The target is a dinitrogenase iron-molybdenum cofactor biosynthesis protein from Desulfobacterales, possibly a single domain of it. The site spans strands, neighboring loops and a helix, and the binder is a 121-residue nanobody.

Target sequence: MKIAVTATGRDITSDLDPRFGRAEYFILVDADSMKYEVVENTQNLNLPQGAGIQAGKTIVENNADVLISGNCGPKAFKVLTSAGVKVVVGPRGRVIDAVEKYKNGELTVTDAANVDGHWV

Starting nanobody: QVQLVESGGGLVQAGGSLRLSCAASGFISSSGIFHWYRQAPGKEREWVAAIVLVTGSTHYADSVKGRFTISRDNAKNTVYLQMNSLKPEDTAVYYCNVNQASDTPKPDDYWGQGTQVTVSA

In silico complex, binder last:
Amino acid sequence: MKIAVTATGRDITSDLDPRFGRAEYFILVDADSMKYEVVENTQNLNLPQGAGIQAGKTIVENNADVLISGNCGPKAFKVLTSAGVKVVVGPRGRVIDAVEKYKNGELTVTDAANVDGHWV
Amino acid sequence: QVQLVESGGGLVQAGGSLRLSCAASGFISSSGIFHWYRQAPGKEREWVAAIVLVTGSTHYADSVKGRFTISRDNAKNTVYLQMNSLKPEDTAVYYCNVNQASDTPKPDDYWGQGTQVTVSA
């Protein structure tokens, strides 16, 4: 199982990026071994629109099973869930802590009713 | 760069115990993740255990849970695999690996040369 996490840097101790489509990096962690890779998202940072859809495509193309992000917009959420990617929004703090919480069952997969987590 | 040297392999009877060591030289980030992998003849390399240095958390493949323990020396740069209740199925070359952030987008990924473990029936 591969877990993608939005990140502000290349290190597993980097903070989660609250943005999904405009996150600088995705850190892809193998949930069993904890081995990780880093994917840059730099081409999407300055898109006037569609950054979430393009980031979603990047996540799917890198074979992630789960995305953890501070936020995720409804269009990106649909792209990810249509491809079978589970989405967790709302975690804060370090990438490594979010991954370990997910593995321990301490995070809840977001349904469509909670896509932005911060806005009702 | 980083070099990893495994030691402690050998021949042991089923039900026995063995302790592997992985000595690292060079810079190991406090956010590094150490792994043990193994490869039996004619099989793909499989993951065995991991330790996340910054959190101290340990992770195990289902096939070794309750029998193997990964640990590190707080003096630094050495990781151990304590293998108890060994089975013939544990026979393999055991590899140490470290995965850590680098100054490029690609994380550093260093491997040792391996140490043979043979478990006789």

All structures and binding outcomes here are computed predictions, not measurements. Residues are numbered sequentially along each chain, not by an antibody scheme. Each step makes substitutions in the working design, the best nanobody so far, within its binding loops CDR1, CDR2 and CDR3.

## Step 1: S31E+A50P

Binder Ser31 in CDR1 hydrogen-bonds to target Asp11 and rests against Ile12, while Ala50 in CDR2 grazes target Ser33. How does the S31E+A50P variant bind compared with the working design?

Prediction: Far more weakly, with no reliable pose, so it is discarded. Glutamate may repel target Asp11, or proline may distort the binder's backbone.

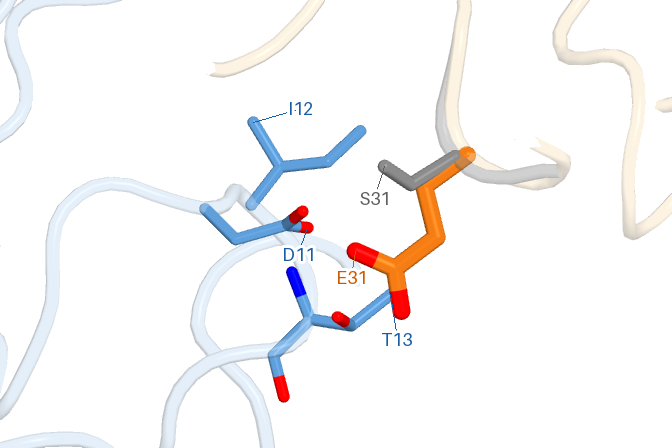
S31E laid onto the earlier pose, with the old side chain gray, the new one orange, and target Asp11, Ile12 and Thr13 blue. The close-ups each come from a single predicted structure, whose polar contacts are dashed; the text follows the consensus of the predictions, so the two can differ.

## Step 2: V54L

Val54 in CDR2 leans on target Thr13. Would V54L be worth keeping?

Prediction: No, binding declines. Leucine touches target Thr13 and also Arg94, and binder Tyr37 meets target Lys35. These added contacts do not explain the decline.

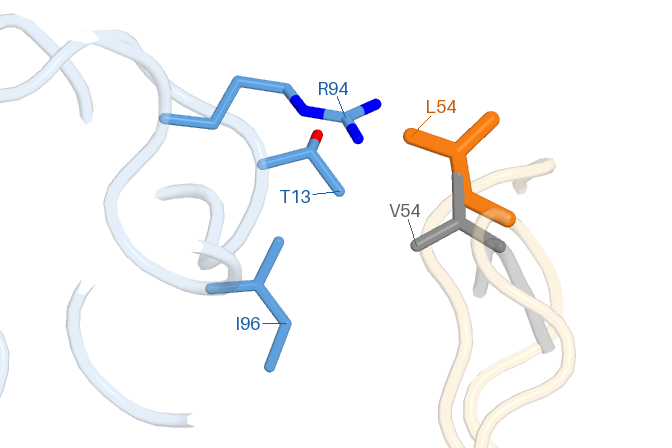
V54L with target Thr13, Arg94 and Ile96.

## Step 3: S31M+S57L+A101L

Binder Ser31 and Ser57 (CDR2) hydrogen-bond to target Asp11 and Glu100, respectively. Ala101 in CDR3 touches target Asp11 and bonds through its backbone to Tyr36. Tighter or looser after S31M+S57L+A101L?

Prediction: Much looser, and no dependable complex emerges. Trading two hydroxyls for greasy bulk beside acidic residues is a plausible cause. None is kept.

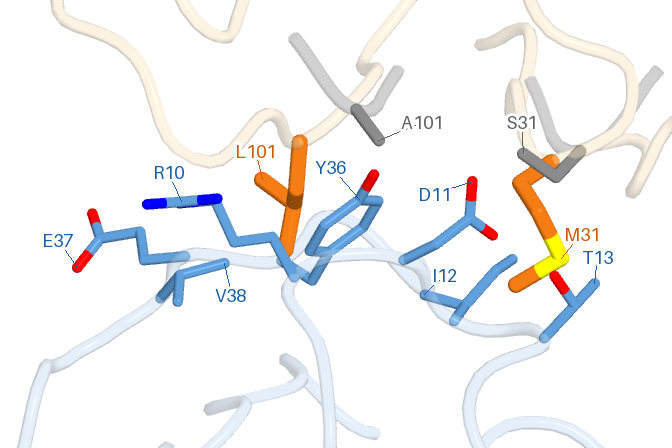
A101L and S31M laid onto the earlier pose, with target Arg10, Asp11, Ile12 and Tyr36.

## Step 4: H59W+P105F

His59 in CDR2 touches target Met34 and hydrogen-bonds to Lys103, while Pro105 in CDR3 lies against target Glu40. After H59W+P105F, does the nanobody bind more or less avidly?

Prediction: Far less avidly, it seems, and its placement is uncertain. Either large ring may be hard to accommodate. Both are dropped.

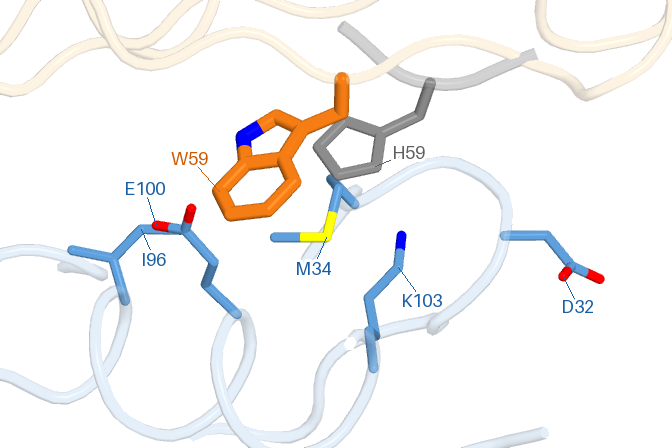
H59W with target Met34, Glu100 and Lys103.

## Step 5: T55N+S102G+P107S

Thr55 in CDR2 touches target Ile96 and hydrogen-bonds to Glu100. In CDR3, Ser102 brushes target Arg10, and Pro107 covers target Tyr36, Glu37 and Val38. Does T55N+S102G+P107S leave affinity intact?

Prediction: Yes, it is about the same, so the working design stands. Binder Asn55 keeps the Glu100 bond, while binder Ser107 and Ser31 gain bonds to target Tyr36, Ser31 giving up its bond to Asp11. New hydrogen bonds may offset lost packing.

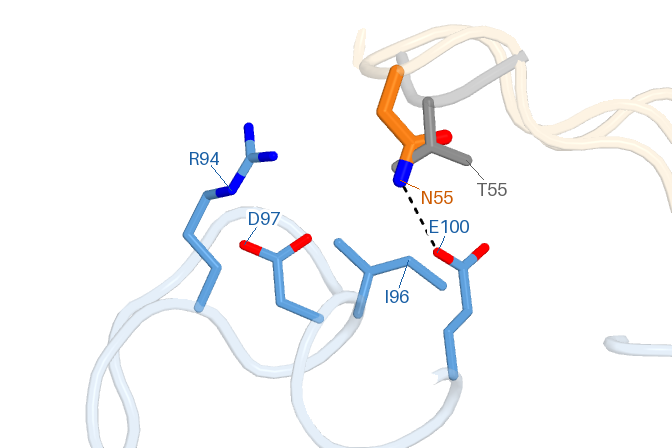
T55N with target Arg94, Ile96, Asp97 and Glu100.

## Step 6: S31T+A50I+V52I

Binder Ser31 bonds to target Asp11, and binder Ala50 skims target Ser33. Val52 in CDR2 sits on the target's hydrophobic Met34 and Ile96. How does S31T+A50I+V52I compare with the working design?

Prediction: It binds far more weakly, lacks a credible pose and is set aside. Three enlarged, branched side chains may crowd a close fit.

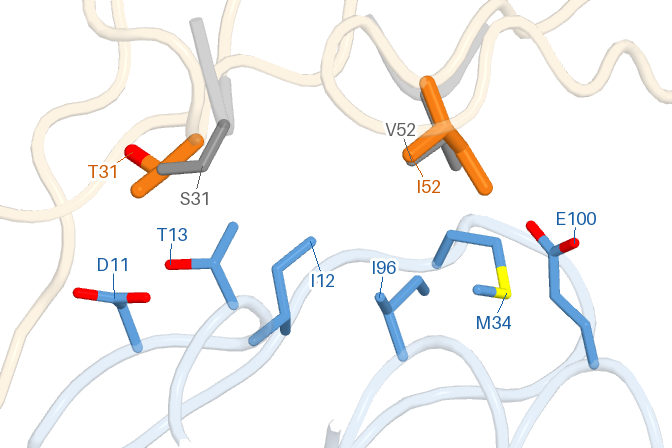
V52I and S31T with target Asp11, Ile12, Met34 and Ile96.

## Step 7: V52Y+D109P

Binder Val52 contacts target Met34 and Ile96, and Asp109 in CDR3 forms a salt bridge with target Lys35. Would V52Y+D109P be worth adopting?

Prediction: No, binding declines sharply, with no trustworthy arrangement of the chains. Tyrosine may be too large, and proline cannot pair with lysine; either could be responsible.

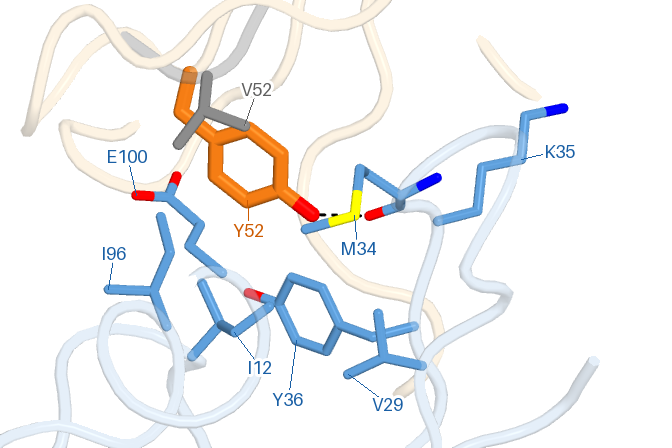
V52Y with target Ile12, Met34, Tyr36 and Ile96.

## Step 8: G56D+D103P

Neither Gly56 in CDR2 nor Asp103 in CDR3 touches the target consistently. Tighter or looser after G56D+D103P?

Prediction: Tighter, and both enter the working design. Binder Asp56 still makes no lasting contact, but the backbone of Pro103 hydrogen-bonds to target Arg10. Proline may stiffen the loop in a useful shape, although neither substitution is tested alone.

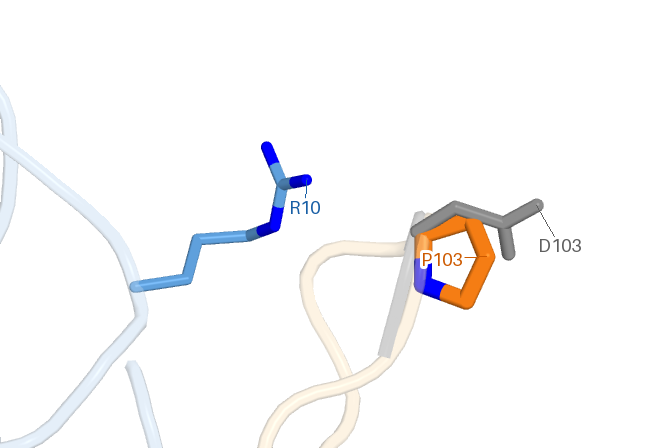
D103P with target Arg10.

## Step 9: V52I+S102G+P103L

Binder Val52 rests on target Met34 and Ile96, and the backbones of binder Ser102 and Pro103 now both bond to target Arg10. After V52I+S102G+P103L, is binding more or less avid?

Prediction: Less avid, it seems, so none is retained. Binder Ile52 and Leu103 preserve their predecessors' contacts, but Gly102 loses its bond and Thr55 parts from target Glu100. A floppier CDR3 or a nudged CDR2 could account for this.

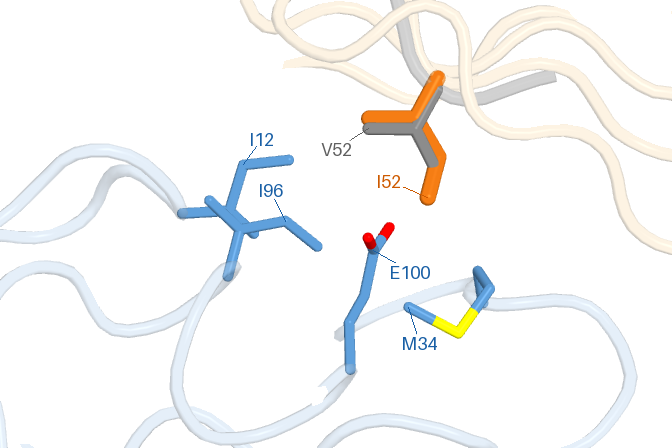
V52I with target Ile12, Met34, Ile96 and Glu100.

## Step 10: A50T

Binder Ala50 only just reaches target Ser33. Does A50T leave affinity unchanged?

Prediction: No, affinity actually increases, and A50T is carried forward. Threonine presses against target Ser33 and hydrogen-bonds to its backbone, although binder Ile33 and Asn99 lose packing against target Met34 and Lys35, respectively. A small hydroxyl-bearing side chain probably suits this spot, offering a bond that the earlier proline and isoleucine cannot.

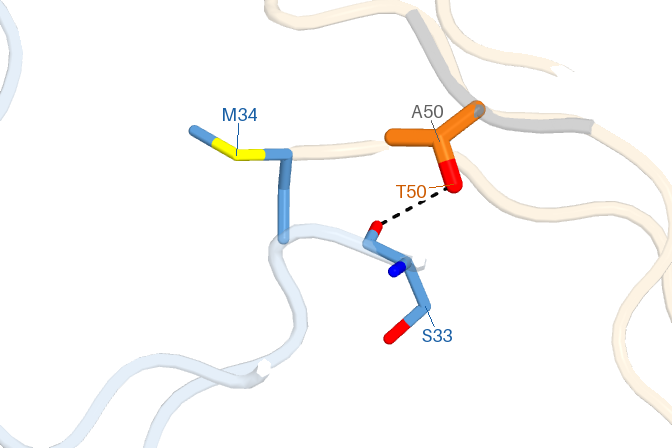
A50T with target Ser33 and Met34.

## Step 11: D109Y

Binder Asp109 pairs its negative charge with target Lys35. How does the D109Y variant bind relative to the working design?

Prediction: Far more weakly, with no convincing pose, so aspartate stays. Because this substitution comes alone, it suggests that the salt bridge is an important anchor, though tyrosine's bulk may also hurt.

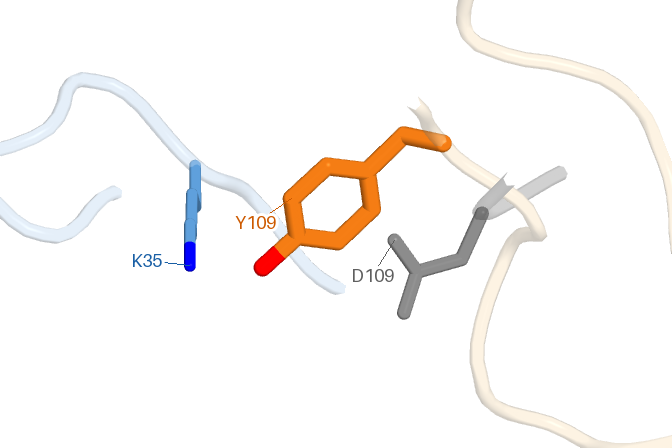
D109Y with target Lys35.

## Step 12: S29L+G32A+N99Q

In CDR1, Ser29 grazes target Asp11 and Gly32 has no regular partner. Asn99 in CDR3 touches target Tyr36 and hydrogen-bonds to its backbone. Would S29L+G32A+N99Q be worth keeping?

Prediction: Yes, binding improves, and all three join the working design. Binder Gln99 keeps the Tyr36 contacts and restores packing against target Lys35, while binder Pro107 leaves target Glu37. Glutamine's extra reach may help, but the CDR1 pair could contribute through loop shape despite adding no contacts.

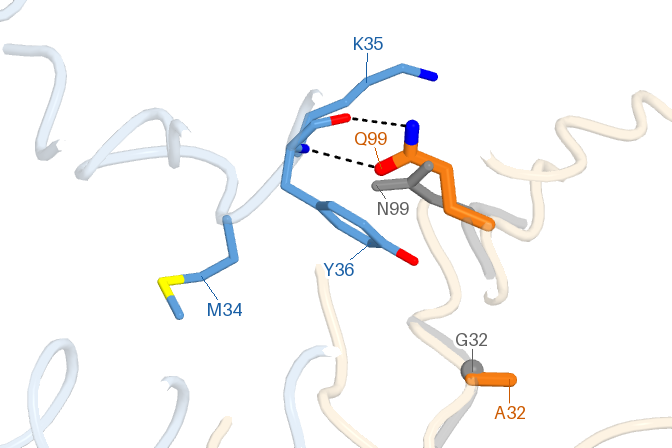
N99Q and G32A with target Met34, Lys35 and Tyr36.

## Step 13: P107Y

Binder Pro107 nestles against target Tyr36 and Val38. Tighter or looser after P107Y?

Prediction: Looser, so proline remains. Tyrosine finds no stable contact, and despite new packing elsewhere, binder Ala101 and Pro103 lose their backbone bonds to target Tyr36 and Arg10. Since serine is tolerated here alongside other substitutions in step 5, bulk is the likelier problem.

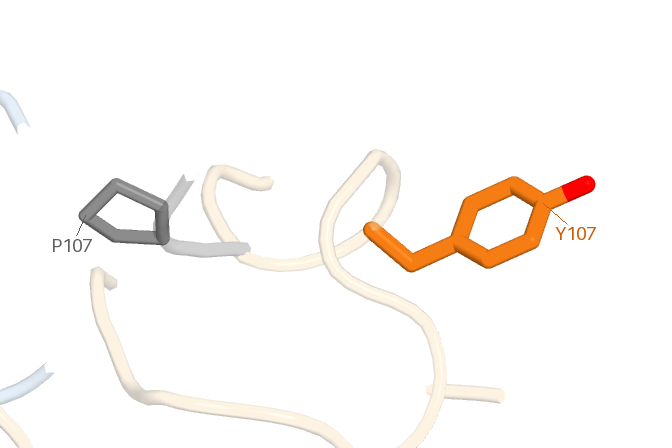
P107Y, with the old binder laid onto the new pose.

## Step 14: H59Y+T104Y+P105R

Binder His59 contacts target Met34 and Lys103. In CDR3, the Thr104 backbone bonds to target Arg10, and Pro105 touches target Glu40. After H59Y+T104Y+P105R, is binding more or less avid?

Prediction: Apparently neither, and the working design is unchanged. Binder Tyr59 touches target Met34, Glu100 and Lys103, its hydrogen bond switching from Lys103 to Glu100. The backbone of binder Arg105 bonds to target Arg10 as positions 102 to 104 lose their bonds. Gains and losses may cancel.

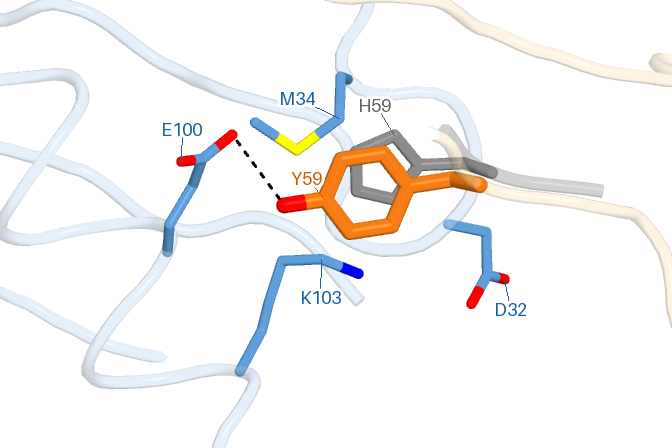
H59Y with target Asp32, Met34, Glu100 and Lys103.

## Step 15: V52S+A101Y+D109K

Binder Val52 meets target Met34 and Ile96, binder Ala101 meets Asp11 and Tyr36, and binder Asp109 pairs with Lys35. Does V52S+A101Y+D109K leave affinity intact?

Prediction: No, it drops steeply, and the variant is discarded. Binder Ser52 loses most of the hydrophobic contact, and Lys109 brings positive charge close to target Lys35. These costs probably outweigh Tyr101's new hydrogen bond to target Arg10 and Lys109's salt bridge to target Glu37.

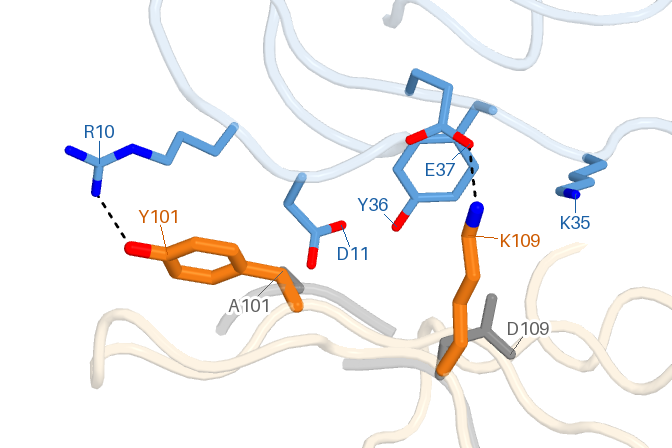
A101Y and D109K with target Arg10, Asp11, Lys35 and Glu37.

## Step 16: T55S+Q99P

Binder Thr55 touches target Ile96 and bonds to Glu100, while binder Gln99 lies along target Lys35 and bonds to the Tyr36 backbone. How does T55S+Q99P compare with the working design?

Prediction: It binds far more weakly, cannot be placed reliably and is dropped. Proline lacks glutamine's amide and may bend CDR3, though losing threonine's methyl group could also matter.

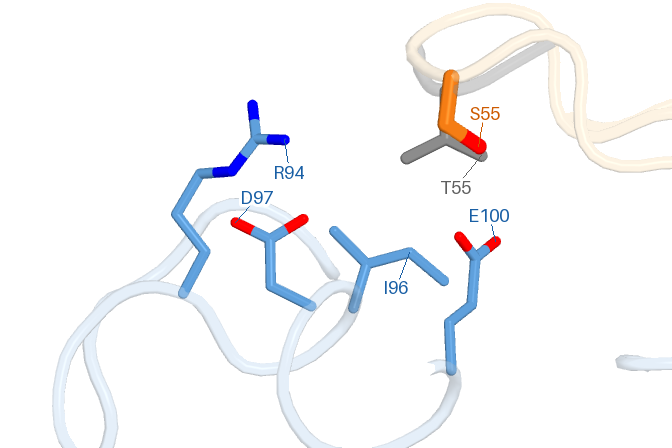
T55S laid onto the earlier pose, with target Ile96, Asp97 and Glu100.

## What the target wants

The best design carries S29L+G32A+A50T+G56D+N99Q+D103P. It is predicted to bind far better than the start, with a confidently modelled interface.

Final nanobody: QVQLVESGGGLVQAGGSLRLSCAASGFILSSAIFHWYRQAPGKEREWVATIVLVTDSTHYADSVKGRFTISRDNAKNTVYLQMNSLKPEDTAVYYCNVQQASPTPKPDDYWGQGTQVTVSA

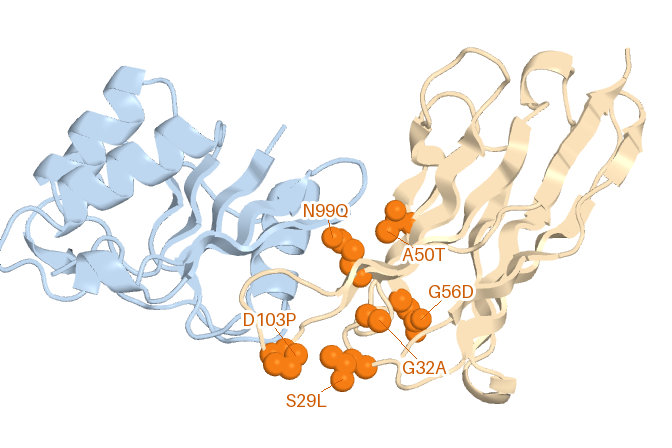
The final complex, with the target pale blue, the binder pale orange and side chains that differ from the start as orange spheres.

Along the target's Ser33 to Tyr36 stretch, the predictions favor polar partners: an acidic residue at binder position 109 for Lys35 and threonine at 50 for the Ser33 backbone, both supported by single substitutions. Binder Gln99 against target Tyr36, and a Pro103 loop offering its backbone to target Arg10, are favored only as parts of combinations.

Elsewhere, they favor compact nonpolar side chains: binder Val52 on target Met34 and Ile96, Val54 on target Thr13, and Pro107 on target Tyr36 and Val38. The best design also retains hydrogen bonds from binder Ser31 to target Asp11, Thr55 and Ser57 to target Glu100, and His59 to target Lys103.

The predictions discourage extra bulk at binder positions 54 and 107 and loss of the acid at 109. Less directly, they argue against replacing binder Ser31 or Val52, or putting proline at 50 or 99.